# Nanobody substitutions against YDR262W

A tryptophan on a helix marks this site on YDR262W, a FAS1 domain-containing protein from Saccharomyces cerevisiae. The binder, a nanobody, meets it with CDR1 and CDR3 and also reaches the target's N-terminal strands. Nothing here comes from a binding experiment; every structure and outcome is a prediction.

Target: KNVVNLITFKDSNGKLHKRLAPEEIPPRLHNSQVNSYPLGYKGMRDFSRPAVNLDDILGTQQRKQQEFLAELSPLSLESKLSLVNEVQIFASYVRNDVETYNKVSDPNEDLIIIAPTNRAVSQLTLKPWQFPNNIDKLESDGATEKELDTAIQENISKFVRSHIVVYNDDKNSYKKVSPGCTLLQSIDFTESKKSDSETGGDILLKKEGEVYYVASSRDEKFHAVESIENGSNGVILMVDFTLVGP

Starting nanobody: AVQLQASGGGFVQPGGSLRLSCAASGRSFSRFAMGWFRQAPGKEREFVSAISSSGGSTYYADSVKGRFTISRDNSKNTVYLQMNSLRAEDTATYYCAKDLYGTDSYYFDDWGQGTQVTVSS

Co-folded model of the target and the binder:
């Protein structure tokens, strides 16, 4: 074991700190019975529903038990990302991309964040700062420090923006692929498309039973959403894979 | 992994001071958080201190707060640990480590040789 990890904890004054993570702490990604049940009612502006409703996006009938899958929260998605230790690598990348950080902090946005777990990111053969721009090759080819920094920033921004969807009731860019399966457009996809007439998406979302699944549209390999965290301006779907890779 | 070379250890009496240095090879040092860890014989690795990539945030284990100060000089690709008011329990091999994922994820990679600090009267 060569890699060590510092986790975030919050002291009694609300200040965030880092400490060495205990080894072999199980992730809490599968605990649908979080202690946060019903206190979320007190923080809601529209206390009848979450800011983003995944079943509306899918066009599926909702069951009453769906309402207990995730606690509503007055915290922004920025705040939620900062406190969820299971996604702290991804959260660090979000903080590094100014435009994205501003969106996850913005109470007027509604976002779907598909957050890869630390385990998912650690399994990549290259770190997100190393692709798609080949940093090792740029360095060996004599790139300046400024050129390397720009290339690294582009890699980080693309990684982050490939995992975040702007949810917009009036202009949702999602399309049905098959019954109960919907295409979504990440920020990266939206910024890359050449015209508004270009359809499609890069993220698939579906629900089977009471479980949500996410895939890249490129390989259509679905992975279960391991937990759902509501924030005041959207939702975080934790997944044990990354939507883009080297 | 990046090659990191810690130095500056030695023998010191209780209450004394030492300053450790860690030089990193490679470019883009300024994008990575850095950390100091220590290991006494027969004990597990212990977090000592960490510093953000910019130097704007510092973190300390409770056992060293107020006595140790971490700093960095990005122009020299070097991180420092100033250790004051040393105690016998600070005796250990000290290792530095670099953030593996960049952007202050605080996932630290393996480190090469450490530097020995011995606090004894």
């Amino acid at each position: 074991k060569n890699v060590v990890n510092l986790i975030t904890f919050k002291d009694s004054n609300g200040k965030l700190h880092k400490r060495l993570a205990p080894e072999e702490i199980p992730p809490r990604l599968h605990n649908s019975q979080v202690n946060s049940y019903p206190l979320g009612y007190k923080g809601m502006r529209d206390f009848s529903r979450p800011a983003v409703n995944l079943d509306d996006i899918l066009g599926t009938q909702q069951r009453k038990q769906q309402e207990f899958l995730a606690e509503l929260s007055p915290l922004s998605l920025e705040s939620k990302l900062s406190l969820v230790n299971e996604v702290q690598i991804f959260a660090s990348y979000v903080r590094n991309d100014v435009e994205t950080y501003n969106k996850v902090s913005d109470p007027n946005e509604d976002l779907i964040i598909i957050a890869p777990t630390n385990r998912a990111v650690s399994q990549l053969t290259l770190k997100p700062w190393q692709f798609p721009n080949n940093i090792d090759k740029l360095e060996s080819d004599g790139a300046t420090e400024k050129e390397l920094d720009t290339a690294i920033q582009e890699n980080i921004s693309k990684f982050v923006r490939s995992h975040i969807v702007v949810y917009n009731d009036d202009k949702n860019s999602y399309k049905k692929v098959s019954p109960g399966c919907t295409l979504l457009q990440s920020i990266d996809f939206t910024e890359s498309k050449k015209s508004d007439s270009e359809t499609g998406g890069d993220i698939l979302l579906k629900k089977e039973g009471e479980v949500y699944y996410v895939a890249s549209s490129r390989d259509e390999k679905f992975h279960a959403v391991e937990s759902i965290e509501n924030g005041s301006n959207g939702v975080i779907l934790m997944v044990d894979f990354t939507l883009v890779g080297p | 992994a990046v090659q990191l070379q810690a130095s500056g250890g030695g023998f010191v009496q209780p209450g004394g001071s030492l300053r450790l240095s860690c030089a990193a090879s490679g470019r883009s040092f300024s994008r990575f958080a850095m950390g100091w860890f220590r290991q006494a014989p027969g004990k597990e690795r212990e977090f000592v201190s960490a510093i953000s990539s910019s130097g704007g945030s510092t973190y300390y284990a409770d056992s060293v707060k107020g006595r140790f100060t971490i700093s960095r000089d990005n122009s020299k690709n070097t991180v420092y640990l100033q250790m004051n008011s040393l105690r016998a329990e600070d005796t250990a091999t000290y290792y530095c480590a670099k953030d593996l994922y960049g952007t202050d994820s605080y996932y630290f990679d393996d480190w090469g040789q450490g530097t020995q600090v011995t606090v004894s009267s």

Residues are numbered sequentially along each chain, not by an antibody scheme. Each design is made from, and compared with, the best so far, called the parent.

1. What does threonine in place of Tyr107 do in CDR3? Predicted binding is about the same, and the parent stays. The tyrosine lies against the target's Asn5 and Ile89 and hydrogen-bonds to its Asn118. Threonine instead hydrogen-bonds to Asn5, which may help offset the missing ring.

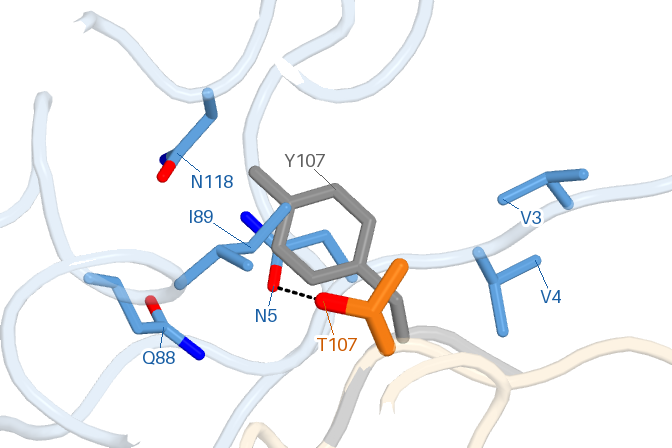
Threonine (orange) in place of Tyr107 (gray), with target residues including Asn5, Ile89 and Asn118 in blue. The close-ups each come from a single predicted structure, whose polar contacts are dashed; the text goes by what most predictions agree on, which may be fewer bonds.

2. How does threonine in place of Gly102 fare in CDR3? The calculation strongly disfavors it. Glycine only grazes the target's Ser92, Tyr93 and Trp129, and with threonine the nanobody cannot be placed reliably. A branched side chain may be too bulky here.

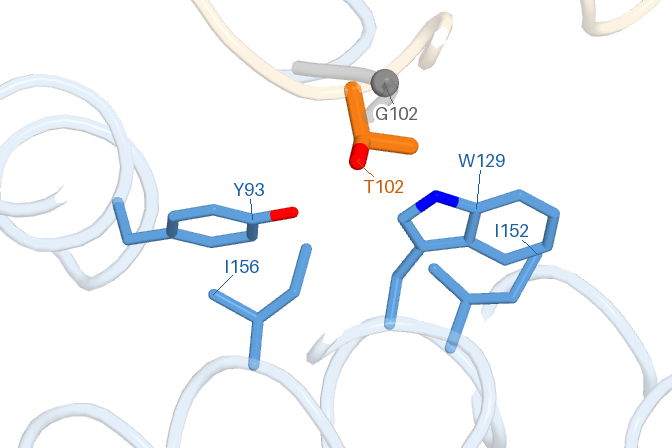
Threonine in place of Gly102, with target Tyr93, Trp129, Ile152 and Ile156.

3. What about tryptophan in place of Tyr101, next door? This design is predicted to bind much more weakly. The tyrosine nestles among target Ile89, Val121, Ser122 and Lys127, with its backbone hydrogen-bonded to Tyr93 of the target. The larger ring may fit poorly, though there is no dependable model of the complex to show it.

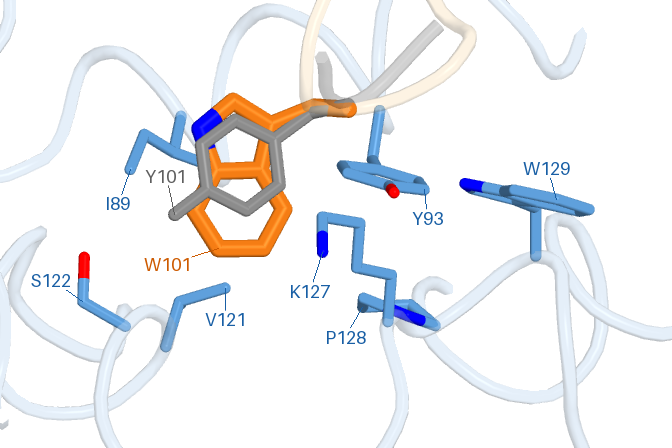
Tryptophan in place of Tyr101, with target Ile89, Tyr93, Val121 and Lys127.

4. What happens with alanine in place of Gly102? The design is predicted to bind more tightly and becomes the parent. Where glycine makes scant contact, the methyl group rests on target Trp129, and the neighboring binder residue Tyr101 gains contact with target Tyr93 and Pro128 while leaving Ser122. Taken with the threonine result, this suggests room for only a small side chain.

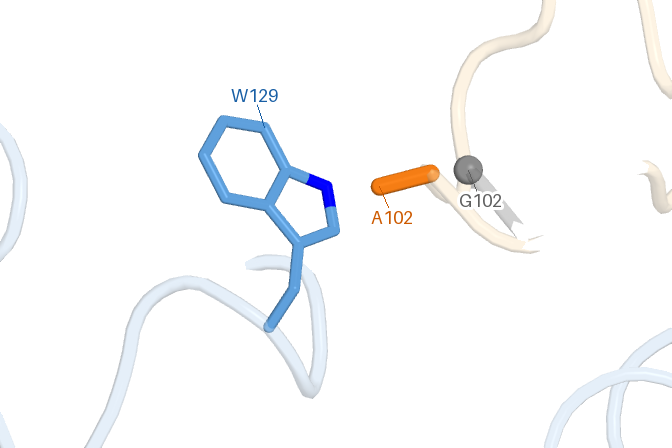
Alanine in place of Gly102, with target Trp129.

5. How does valine in place of Phe108 affect CDR3? It is heavily disfavored by the calculation. Phenylalanine pairs its backbone with target Val4 and lays its ring on target Leu6. Valine yields no trustworthy binding geometry, perhaps because it is too short to support that arrangement.

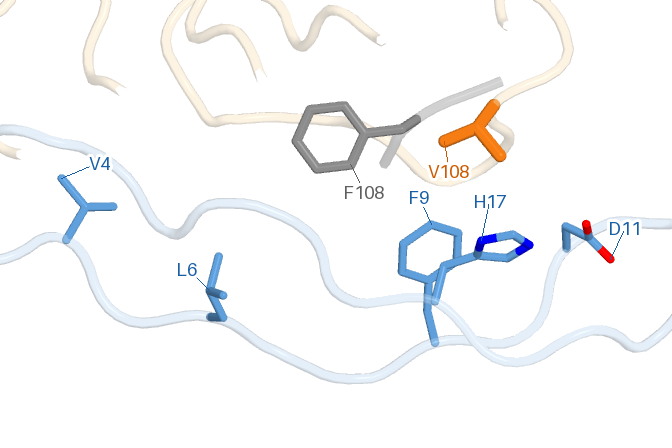
Valine in place of Phe108, with target Val4, Leu6 and Phe9.

6. And tyrosine in place of Phe108? Predicted binding is far weaker. The complex is too uncertain to say what becomes of the contacts with target Val4 and Leu6. Tyrosine adds only a hydroxyl, so the position may not tolerate extra length or polarity.

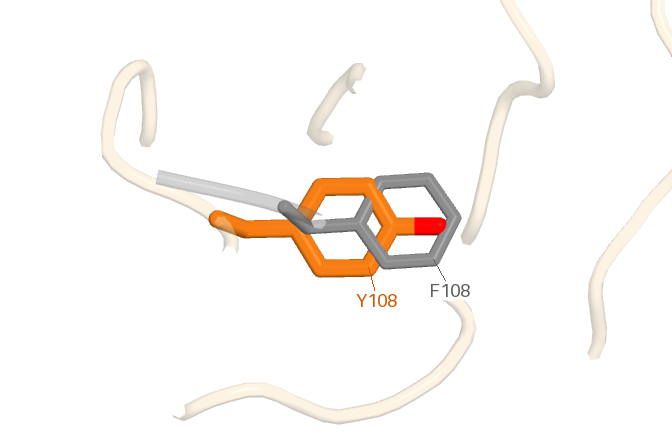
Tyrosine in place of Phe108, with the parent overlaid on the new pose.

7. What follows from serine in place of Thr103 together with tyrosine in place of Asp110? The calculation favors this CDR3 pair, and both are carried forward. Serine keeps the hydrogen bond to target Ser92 and the contact with Tyr93, but lets go of Asn96 and Ile156. The parent's aspartate has no stable partner, whereas tyrosine forms a backbone-to-backbone hydrogen bond with target Asn2. Longer pairing along the target's N-terminus may help, but neither substitution is tested alone.

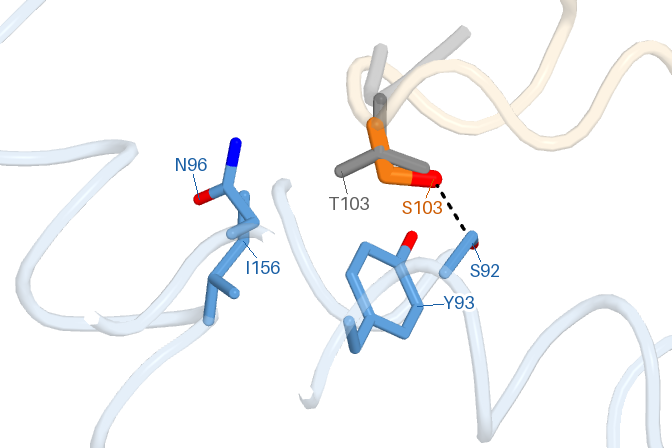
Serine in place of Thr103, with target Ser92, Tyr93, Asn96 and Ile156.

8. What of threonine in place of Asp109, with aspartate in place of Tyr110? The design is expected to bind much more weakly. In the parent, Asp109 merely brushes target Asn2 while Tyr110 pairs with its backbone. The new design has no reliable placement, so contacts cannot tell which substitution is responsible.

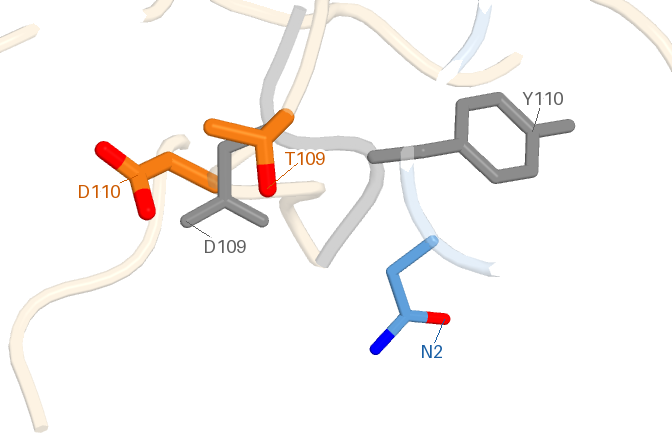
Threonine in place of Asp109 and aspartate in place of Tyr110, with target Asn2 and the parent overlaid on the new pose.

9. How does CDR3 respond to tyrosine in place of Ser105? The calculation disfavors it by a wide margin. Serine's backbone hydrogen-bonds to target Gln88. Tyrosine touches the target's Ala21, Pro22, Gln88 and Ser92 and hydrogen-bonds to its Arg95, but the nanobody shifts, and its Arg27 loses a salt bridge to target Glu145. The ring seems to gain local contacts at the expense of the overall fit.

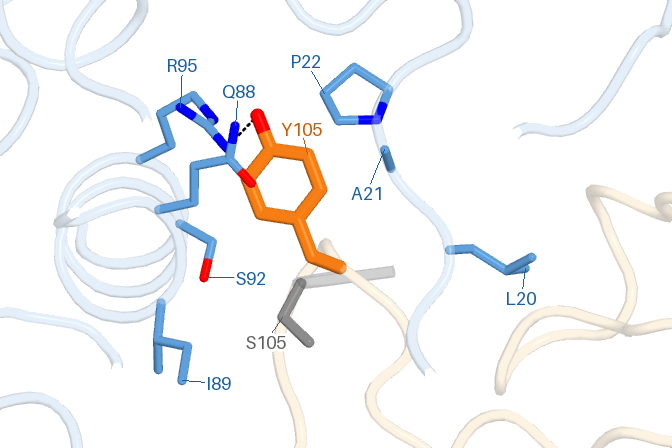
Tyrosine in place of Ser105, with target Ala21, Pro22, Gln88 and Arg95.

10. What does leucine in place of Ser28 do in CDR1? The prediction is essentially unchanged, so serine stays. A backbone hydrogen bond to target Glu145 gives way to packing against Leu148 and Asp149 on the same helix, apparently an even trade.

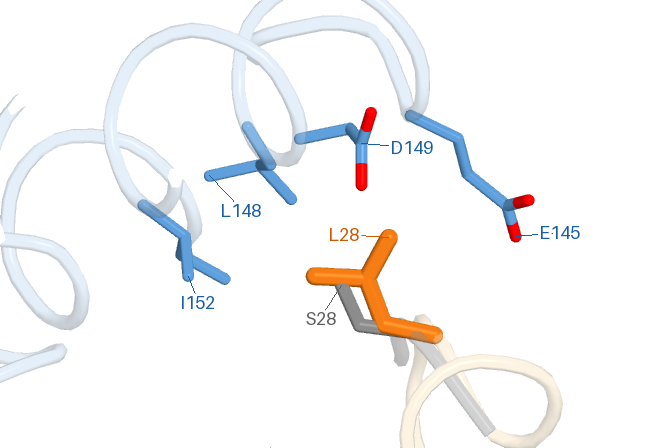
Leucine in place of Ser28, with target Glu145, Leu148 and Asp149.

11. And isoleucine in place of Ser28? This design is predicted to bind slightly more tightly and becomes the parent. It also gives up the bond to target Glu145, but reaches a nonpolar patch formed by the target's Trp129, Leu148 and Ile152. Isoleucine branches closer to the backbone than leucine, which may suit that patch better.

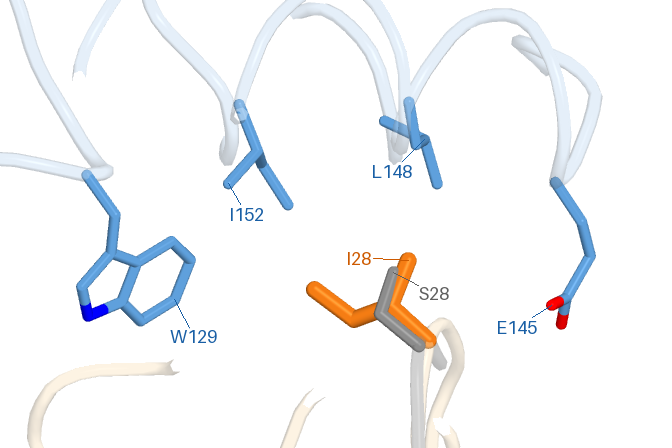
Isoleucine in place of Ser28, with target Trp129, Leu148 and Ile152.

12. What is the effect of isoleucine in place of Tyr106 in CDR3? Modelled binding becomes far weaker. Tyrosine pairs its backbone with target Leu6 and leans on both Leu6 and Lys18. With isoleucine the nanobody moves, pairing instead with target Leu20 and touching Ile25. The aromatic ring probably helps align the loop with the target strand.

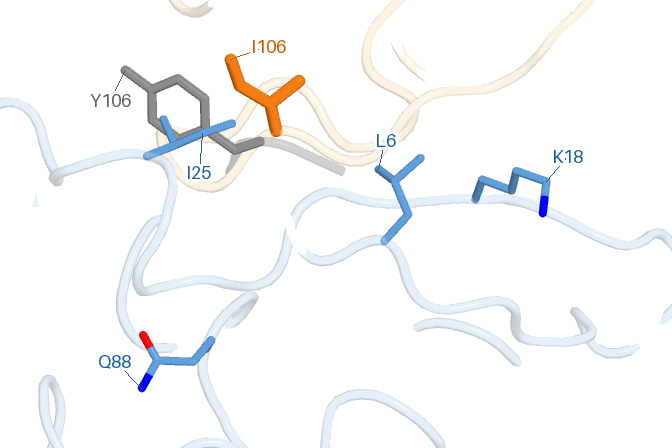
Isoleucine in place of Tyr106, with target Leu6, Lys18 and Ile25.

13. How do tryptophan in place of Tyr101 and leucine in place of Ala102 fare together? The pair is strongly disfavored by the calculation. Tryptophan keeps most of tyrosine's contacts, and leucine touches target Ile152 as well as Trp129. However, the binder's Leu100 loses its contact with target Val3 and its backbone hydrogen bond to Trp129. Crowding is plausible, and since tryptophan alone is disfavored in design 3, leucine's share is unclear.

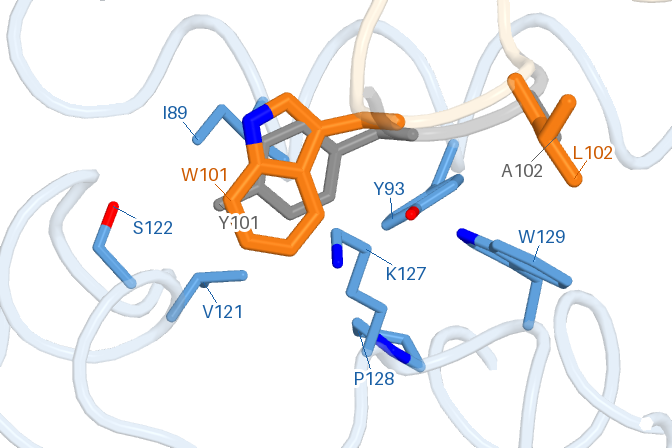
Tryptophan in place of Tyr101 and leucine in place of Ala102, with target Ile89, Lys127 and Trp129.

14. What comes of phenylalanine in place of Ile28 with methionine in place of Leu100? The design is predicted to bind much more weakly. In CDR1, phenylalanine keeps target Leu148 and Ile152 but misses Trp129. In CDR3, methionine keeps target Lys127 and the backbone bond to Trp129 but misses Val3. Either loss of nonpolar packing could contribute.

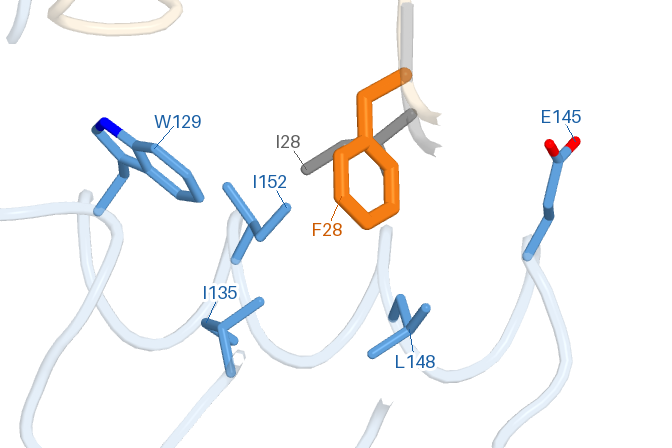
Phenylalanine in place of Ile28, with target Trp129, Leu148 and Ile152.

The best of the series is design 11, which carries Ile28, Ala102, Ser103 and Tyr110 and is predicted to bind far more tightly than the starting nanobody.

Its sequence: AVQLQASGGGFVQPGGSLRLSCAASGRIFSRFAMGWFRQAPGKEREFVSAISSSGGSTYYADSVKGRFTISRDNSKNTVYLQMNSLRAEDTATYYCAKDLYASDSYYFDYWGQGTQVTVSS

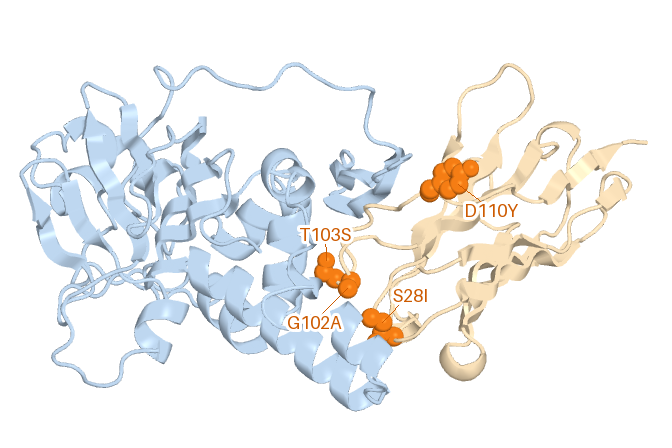
The final complex, with the target in pale blue, the nanobody in pale orange and side chains that differ from the start as orange spheres.

The predictions favor a binder that holds two parts of this target. Along the N-terminal stretch, the backbones of binder Tyr106, Phe108 and Tyr110 pair with target Leu6, Val4 and Asn2, respectively. Tyrosine is preferred at 106 and phenylalanine at 108, while 107 also accepts threonine. Tyr110 is favored jointly with Ser103, whose hydroxyl bonds to target Ser92.

Around target Trp129, the calculation prefers closely fitting side chains: isoleucine at binder position 28, by a small margin, tyrosine at 101 and alanine at 102, alongside Leu100. The binder's Arg27 and Arg31, never varied here, add salt bridges to target Glu145 and Asp149. The predictions argue against extra bulk at binder positions 101, 102 and 105, aliphatic replacements for the rings at 106 and 108, and a hydroxyl on Phe108.